The target is the ribonuclease P protein component from Verrucomicrobiota: MAAQTPERLRFGRDTRLKQGRDFARVRQQGQRLVIGCLIANWRPLAAECGSRLGVVTSRKVGSAVARNRARRLLREAFRLHQHELAQPLELVLVARPSIAGKGFADVEQDFLTTLRKAKLLK

The starting binder is a nanobody, numbered sequentially along its chain: QWQLVESGGGLVQAGGSLRLSCTASGFTFDDYFMGWYRQTAGNEREWVAFILDDGSTGYADSVKGRFTISRDNAKNTVYLQMNSLKPEDTAVYYCAAEEEFGLNQSWGQGTPVTVSS

Modelled complex:
Amino acid sequence: MAAQTPERLRFGRDTRLKQGRDFARVRQQGQRLVIGCLIANWRPLAAECGSRLGVVTSRKVGSAVARNRARRLLREAFRLHQHELAQPLELVLVARPSIAGKGFADVEQDFLTTLRKAKLLK
Amino acid sequence: QWQLVESGGGLVQAGGSLRLSCTASGFTFDDYFMGWYRQTAGNEREWVAFILDDGSTGYADSVKGRFTISRDNAKNTVYLQMNSLKPEDTAVYYCAAEEEFGLNQSWGQGTPVTVSS
């Protein structure tokens, strides 16, 4: 259970990506899919790693409150479904402006559709 | 209305340096993700670097350690400092403003960079 490694290898299946360099790896080496209110960018990790999530928003999503809500919705979708992933991933979710009008169920559905179409589910 | 203008390209010998600039007008620069791309004849544009609205940066493996992206929001300008240039860095370099990480990009006209051996 306890991690003996640097901060980016701490416990937790939804450990956040912490630096732009982490985003750069996914952008350069990963795959991308746009579904509904989100863009998913991902690359596979070795089986012994835990998955990691980064969430990107911009001011085009709306106010600081709207952006914080978008982040929470995306993080929660990942948290609920990360055990369904066929393999560990570095995953970056980008909130599209259309997320501002959606509730969790809609965001969750877009996320699951993304995972299904990307063949990332068990 | 919305414009990106690159400058600073040119001819340089291998091992040299150039600093590219890209000045934006007509939009809320602070809110955008900015990036540099490059393109050689007959190929798709290749991502080089990004800088997010919070200042976080990322680089393609081919340029890491040699190129530095930065932004000056007061001047609506993003920069690409290119050091230790190689002939394979020869390309037309494009500035991009991105609404979404890697999507909905608006482009400048490009500035050519030639690195001779």
């Amino acid at each position: 259970m306890a991690a003996q490694t640097p901060e980016r290898l701490r416990f937790g299946r939804d450990t956040r990506l912490k630096q732009g360099r982490d985003f750069a790896r996914v952008r350069q080496q990963g795959q991308r899919l746009v579904i509904g209110c989100l863009i998913a960018n991902w690359r596979p990790l070795a089986a012994e790693c835990g998955s990691r999530l980064g969430v990107v928003t911009s001011r085009k999503v709306g106010s600081a409150v709207a952006r914080n809500r978008a982040r929470r919705l995306l993080r929660e979708a990942f948290r609920l479904h990360q055990h369904e992933l066929a393999q560990p991933l570095e995953l970056v979710l980008v909130a599209r402006p259309s997320i501002a009008g959606k509730g969790f169920a809609d965001v969750e559905q877009d996320f699951l559709t993304t995972l299904r179409k990307a063949k990332l589910l068990k | 209305q919305w414009q990106l203008v690159e400058s600073g390209g040119g001819l340089v010998q291998a091992g040299g340096s150039l600093r590219l600039s890209c000045t934006a007008s007509g939009f809320t620069f602070d809110d955008y993700f900015m990036g540099w791309y490059r393109q050689t004849a007959g190929n798709e544009r290749e991502w080089v670097a990004f800088i997010l609205d919070d200042g976080s940066t990322g680089y393609a493996d081919s340029v890491k350690g040699r190129f530095t992206i930065s932004r000056d929001n007061a001047k609506n300008t993003v920069y690409l400092q290119m050091n230790s240039l190689k002939p394979e860095d020869t390309a037309v370099y494009y500035c991009a403003a991105e609404e979404e990480f890697g999507l909905n990009q608006s482009w400048g006209q490009g500035t050519p960079v030639t690195v001779s051996s």

Every verdict on binding below comes from a prediction, and the structures, like the outcomes, are computed rather than measured.

The first candidate, with E98→Y and E99→D in the binder's CDR3, is predicted to weaken binding relative to the starting design, which remains the baseline. The original glutamates form salt bridges with target R27 and K60, respectively. Removing one charge and shortening the other's reach may cost both, although the candidate cannot be placed reliably on the target.

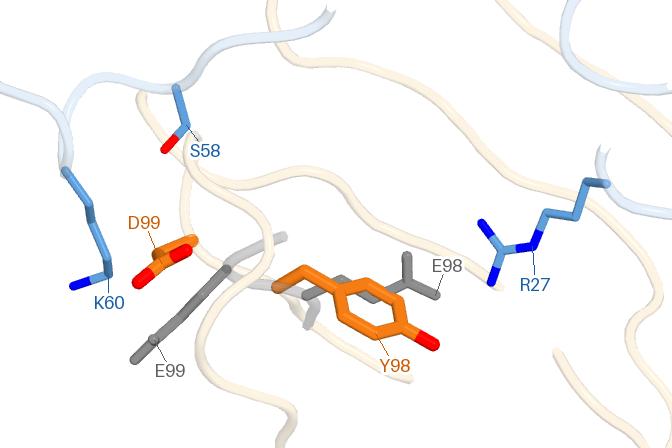
E98→Y and E99→D overlaid on the baseline pose, with old side chains gray, new ones orange and target R27, S58 and K60 blue. Here and below, any dashes link polar atoms that lie close in one sampled model; the text goes by what most predictions agree on, which may be fewer bonds.

Pairing D31→E in CDR1 with F50→N in CDR2 also weakens predicted binding. Binder D31 forms a salt bridge with target R59, while F50 rests against target G20, F23, A24 and R27. The new contacts are uncertain, but a small, polar asparagine probably covers this helical patch poorly.

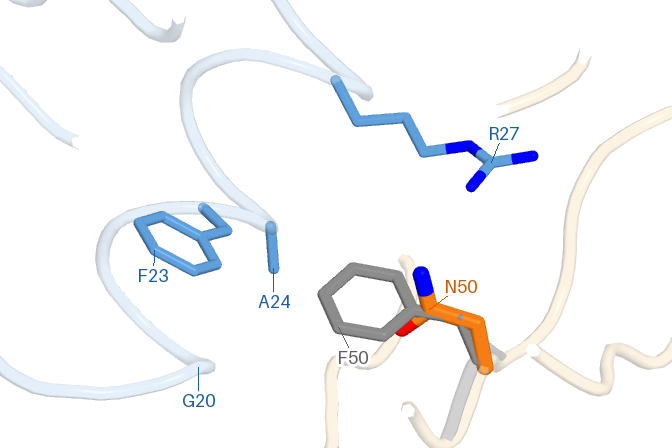
F50→N overlaid on the baseline pose beside target G20, F23, A24 and R27.

With F50→H and G58→N in CDR2, binding is expected to weaken. Histidine keeps a ring but is more polar than phenylalanine, and asparagine adds bulk where glycine grazes target G20 and A24. No dependable pose emerges to show which matters.

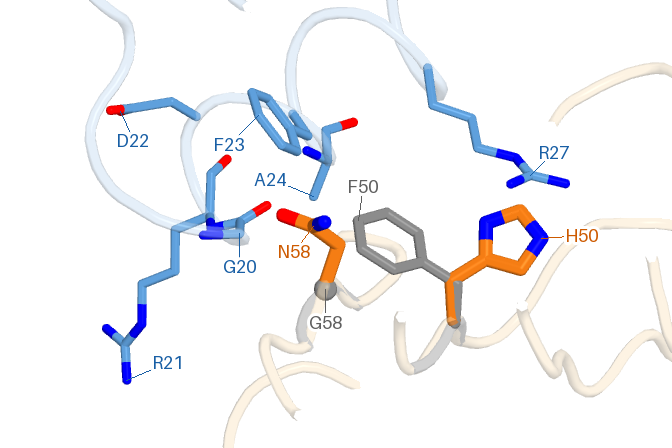
F50→H and G58→N overlaid on the baseline pose near target G20, F23, A24 and R27.

D53→N in CDR2 and E99→Y are together predicted to weaken binding. Binder D53 only brushes target T57 and S58, whereas E99 pairs with target K60. The new arrangement is unresolved, but both mutations remove negative charge near a basic stretch of the target.

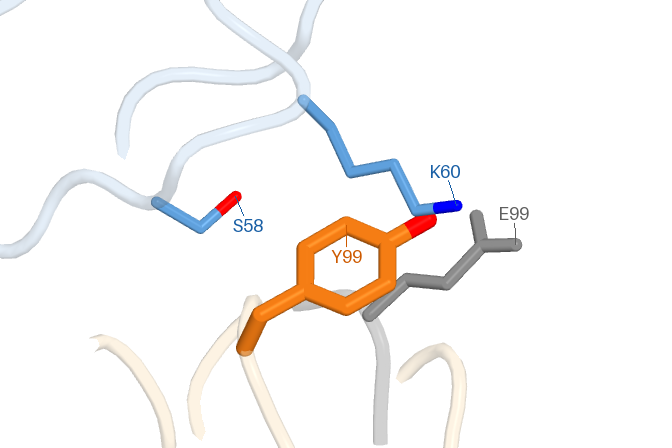
E99→Y beside target S58 and K60.

The CDR3 mutations E100→Q and G102→D weaken predicted binding sharply. In the baseline, E100 lies against target I39 and forms a salt bridge with R96, while the G102 backbone hydrogen-bonds to target R32. Glutamine cannot keep the salt bridge and aspartate may constrain the loop, though there is no reliable pose to check this against.

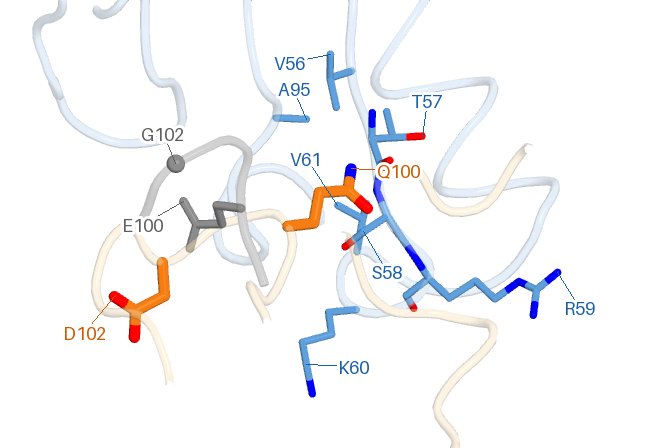
E100→Q and G102→D overlaid on the baseline pose, with target V56 to V61 and A95.

D30→Y in CDR1 with D54→Q in CDR2 is predicted to strengthen binding, and both enter the baseline. Where D30 scarcely reaches target R59, tyrosine lies against it and hydrogen-bonds through both backbone and side chain. Binder D53 also gains a backbone hydrogen bond to that arginine. Position 54, previously without a steady partner, now skims target T57 to R59 and R67. Closer engagement of R59 plausibly explains the gain, though neither mutation is tested alone.

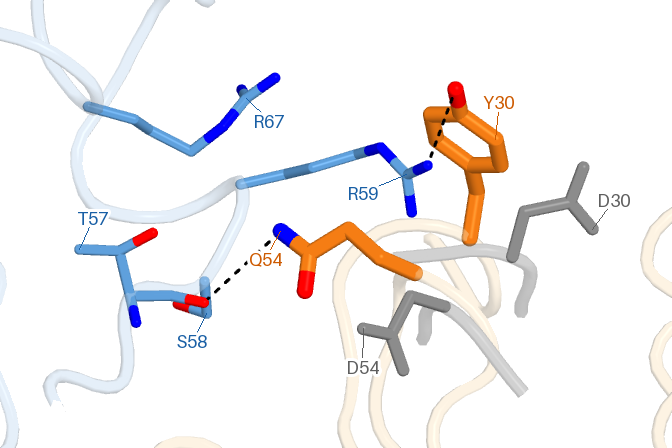
D30→Y and D54→Q with target T57, S58, R59 and R67.

Much weaker binding is predicted for E98→D with G102→L. Aspartate keeps the charge but may be too short for the salt bridge to target R27, and leucine enlarges a position beside target R32. With the placement uncertain, contacts cannot apportion the loss.

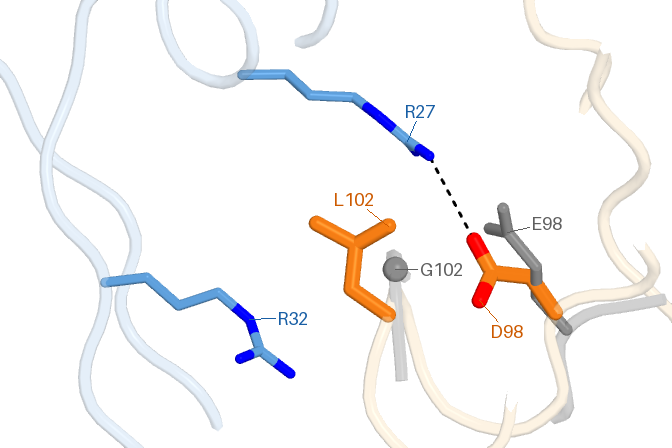
E98→D and G102→L beside target R27 and R32.

The candidate carrying Y30→K and G58→I is expected to bind more weakly. Lysine replaces the ring against target R59 with a like charge, and isoleucine may crowd target G20 and A24. Both readings are inferences, since the new contacts are unresolved.

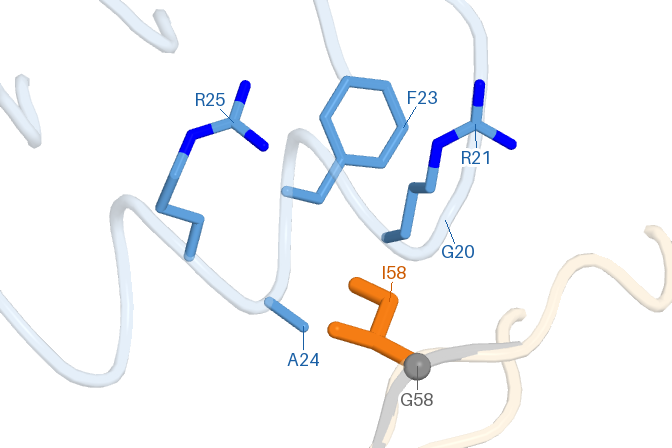
G58→I overlaid on the baseline pose near target G20, R21, F23 and A24.

Y30→S with the CDR3 mutation L103→G likewise weakens modelled binding. Serine gives up the ring against target R59, and glycine removes the side chain resting on target R32 and I39. Lost packing is a likely cause, although no trustworthy pose results.

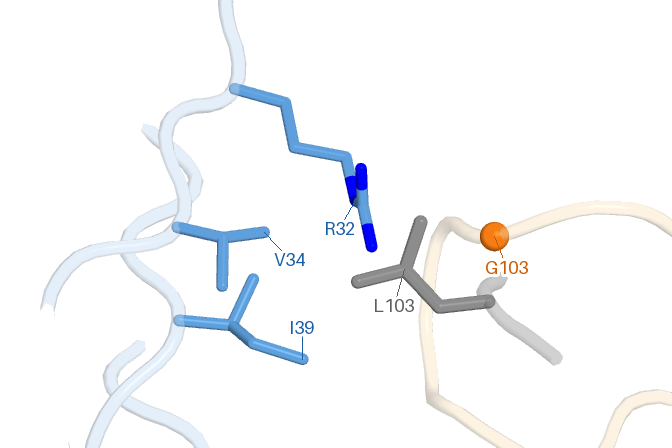
L103→G beside target R32, V34 and I39.

Combining D53→Y with E99→D is predicted to weaken binding greatly. In this baseline, D53 sits against target S58 and exchanges hydrogen bonds with R59, while E99 contacts target K60. The candidate's geometry is uncertain, but tyrosine may not fit that close network, and the shorter acid may fall short of the lysine.

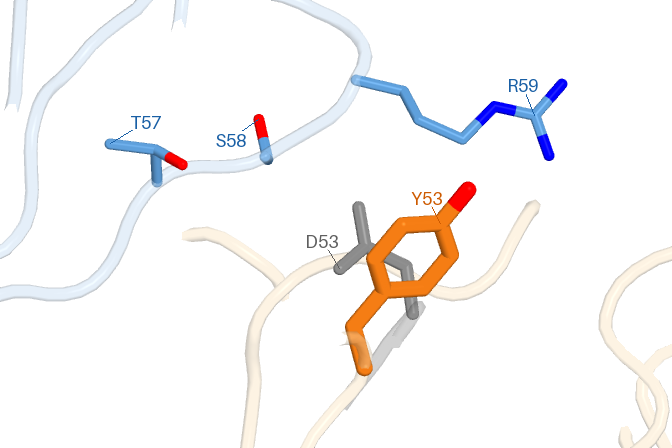
D53→Y beside target T57, S58 and R59.

D31→Y in CDR1 and S56→M in CDR2 strengthen predicted binding and are carried forward. Binder D31 contacts target K60 at this stage, whereas tyrosine spans both R59 and K60. Methionine turns serine's glancing contact with target G20 into packing against G20 and F23, and binder E99 regains its salt bridge to K60. Both larger side chains seem to cover more surface, so either could contribute.

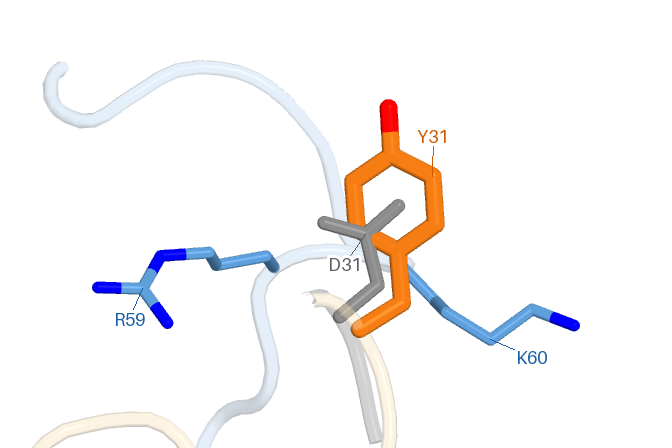
D31→Y beside target R59 and K60.

For F33→T in CDR1 with Q54→W, the prediction is weaker binding. Threonine loses phenylalanine's packing against target V56 and S58, while tryptophan, like the glutamine before it, only grazes target T57 and R59. Binder Y30 also loses its backbone hydrogen bond to R59, so the added bulk apparently offers little compensation.

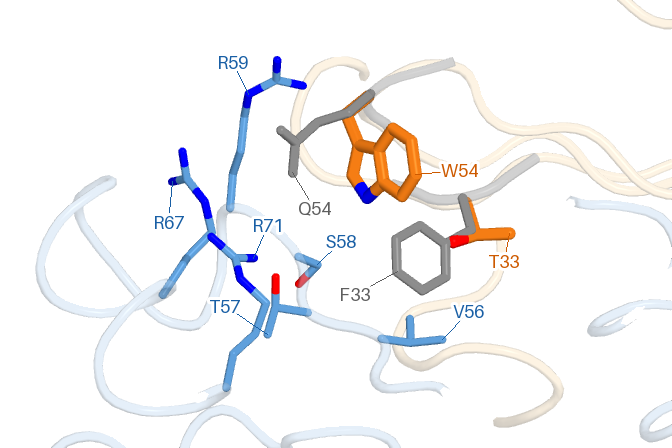
F33→T and Q54→W with target V56 to R59, R67 and R71.

M56→K together with G58→Q is predicted to weaken binding substantially. Lysine puts a charge where methionine covers target G20 and F23, and glutamine needs room beside the same helix. Either could disturb this patch, but the candidate has no reliable placement.

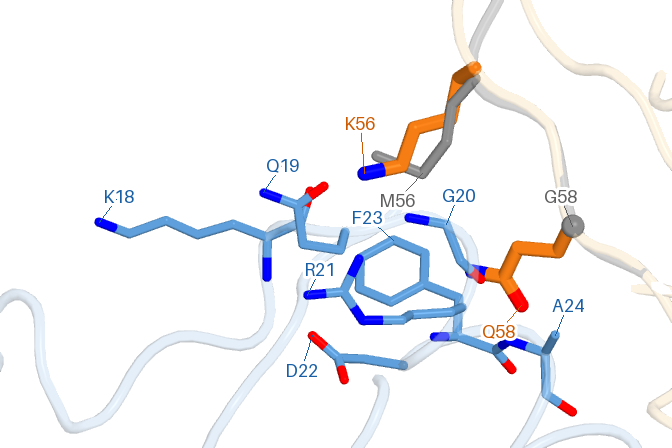
M56→K and G58→Q overlaid on the baseline pose along target K18 to A24.

Modelled binding also weakens steeply with D53→W and G58→E. Tryptophan replaces the small acid fitted against target S58 and R59, and glutamate adds size and charge near target G20 and A24. The new contacts are unknown, though the result agrees with earlier losses involving either position.

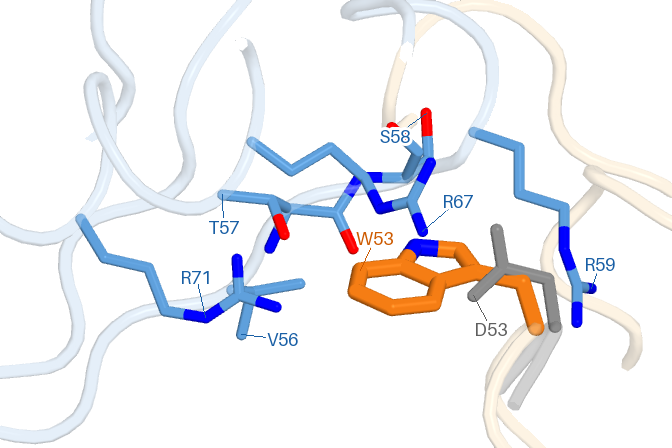
D53→W overlaid on the baseline pose near target V56 to R59, R67 and R71.

F33→H with G102→L is predicted to strengthen binding, and this candidate becomes the baseline. Binder G102 by now only skims target R27 and R32, whereas leucine packs against both and against N41, with a backbone hydrogen bond to R32. Histidine retains just a light touch on target S58. Nearby, binder F101 trades target R27 for V56, L103 trades target R32 for V34, and E100 leaves target I39. The contacts point to leucine, yet the same mutation fares poorly alongside E98→D, so any benefit appears to depend on its surroundings.

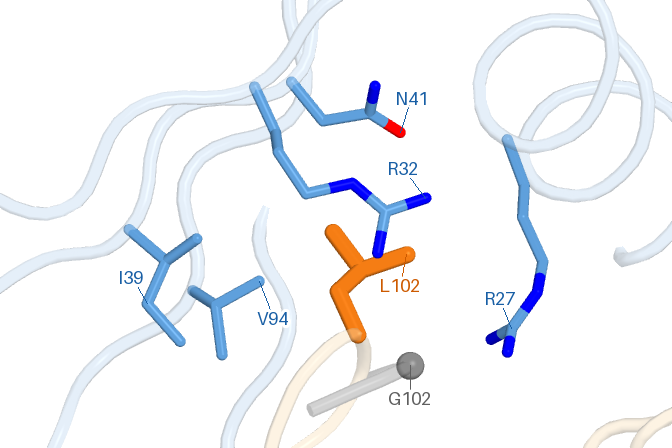
G102→L among target R27, R32, I39, N41 and V94.

Introducing Q54→D and M56→A weakens predicted binding severely. In the baseline, Q54 now hydrogen-bonds to the target's T57 backbone and to R67, while aspartate merely brushes R59. Alanine loses methionine's hold on target G20 and F23. Packing also lapses between binder F50 and target R27, and between binder E100 and target R96, suggesting that the shorter side chains loosen the wider interface.

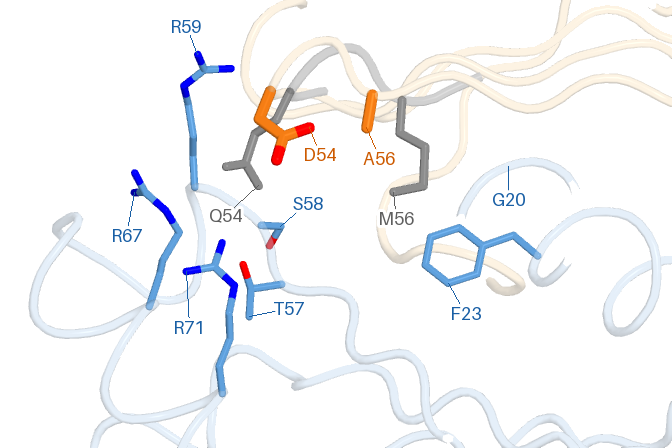
Q54→D and M56→A with target G20, F23, T57, R59 and R67.

L102→Q with L103→I is expected to weaken binding. Glutamine still lies against target R27 and R32 and hydrogen-bonds to R32 and N41, but lacks leucine's packing against N41 and its backbone bond to R32. Isoleucine keeps target I39 while exchanging V34 for R32. The new polar bonds apparently do not repay what the two leucines provide.

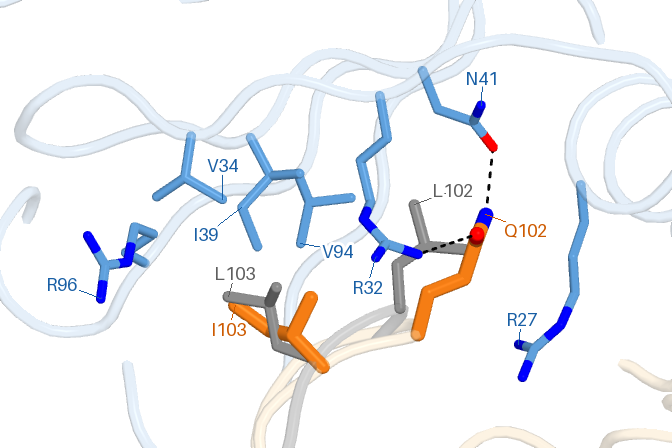
L102→Q and L103→I with target R27, R32, V34, I39 and N41.

The best design overall carries D30→Y, D31→Y, F33→H, D54→Q, S56→M and G102→L, and is predicted to bind far more strongly than the start, with a confidently modelled interface: QWQLVESGGGLVQAGGSLRLSCTASGFTFYYYHMGWYRQTAGNEREWVAFILDQGMTGYADSVKGRFTISRDNAKNTVYLQMNSLKPEDTAVYYCAAEEEFLLNQSWGQGTPVTVSS

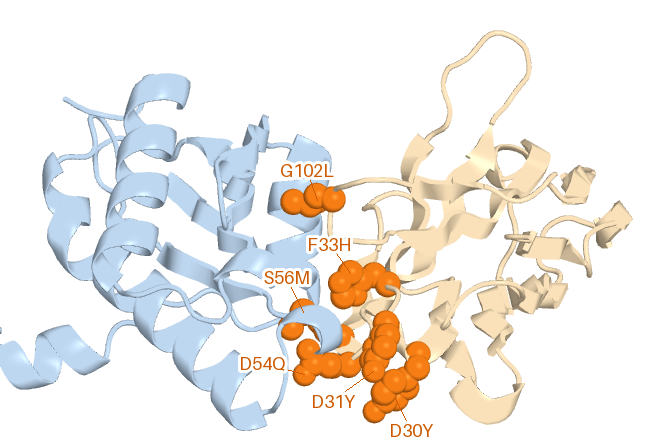
The final complex, with the target pale blue, the binder pale orange and side chains that differ from the start as orange spheres.

Because the mutations come in pairs, preferences at single positions remain inferences. The predictions favor a binder that meets this basic target with both charge and packing. Glutamates at binder positions 98, 99 and 100 pair with target R27, K60 and R96, while tyrosines at 30 and 31 cover target R59 and K60. Beside them, a small aspartate at 53 and a longer, neutral glutamine at 54 supply hydrogen bonds to target T57, R59 and R67.

Against the target helix from G20 to Q28, the predictions favor large, mostly nonpolar side chains, namely binder W47, F50 and M56, supported by a hydrogen bond from Y37. The target's strands are best covered by binder F101, L102 and L103. The predictions argue against shortening or neutralizing the CDR3 glutamates, enlarging binder G58 or D53, placing lysine at 30 or 56, and exchanging the main packing residues at 30, 50, 56, 102 and 103 for small or strongly polar ones.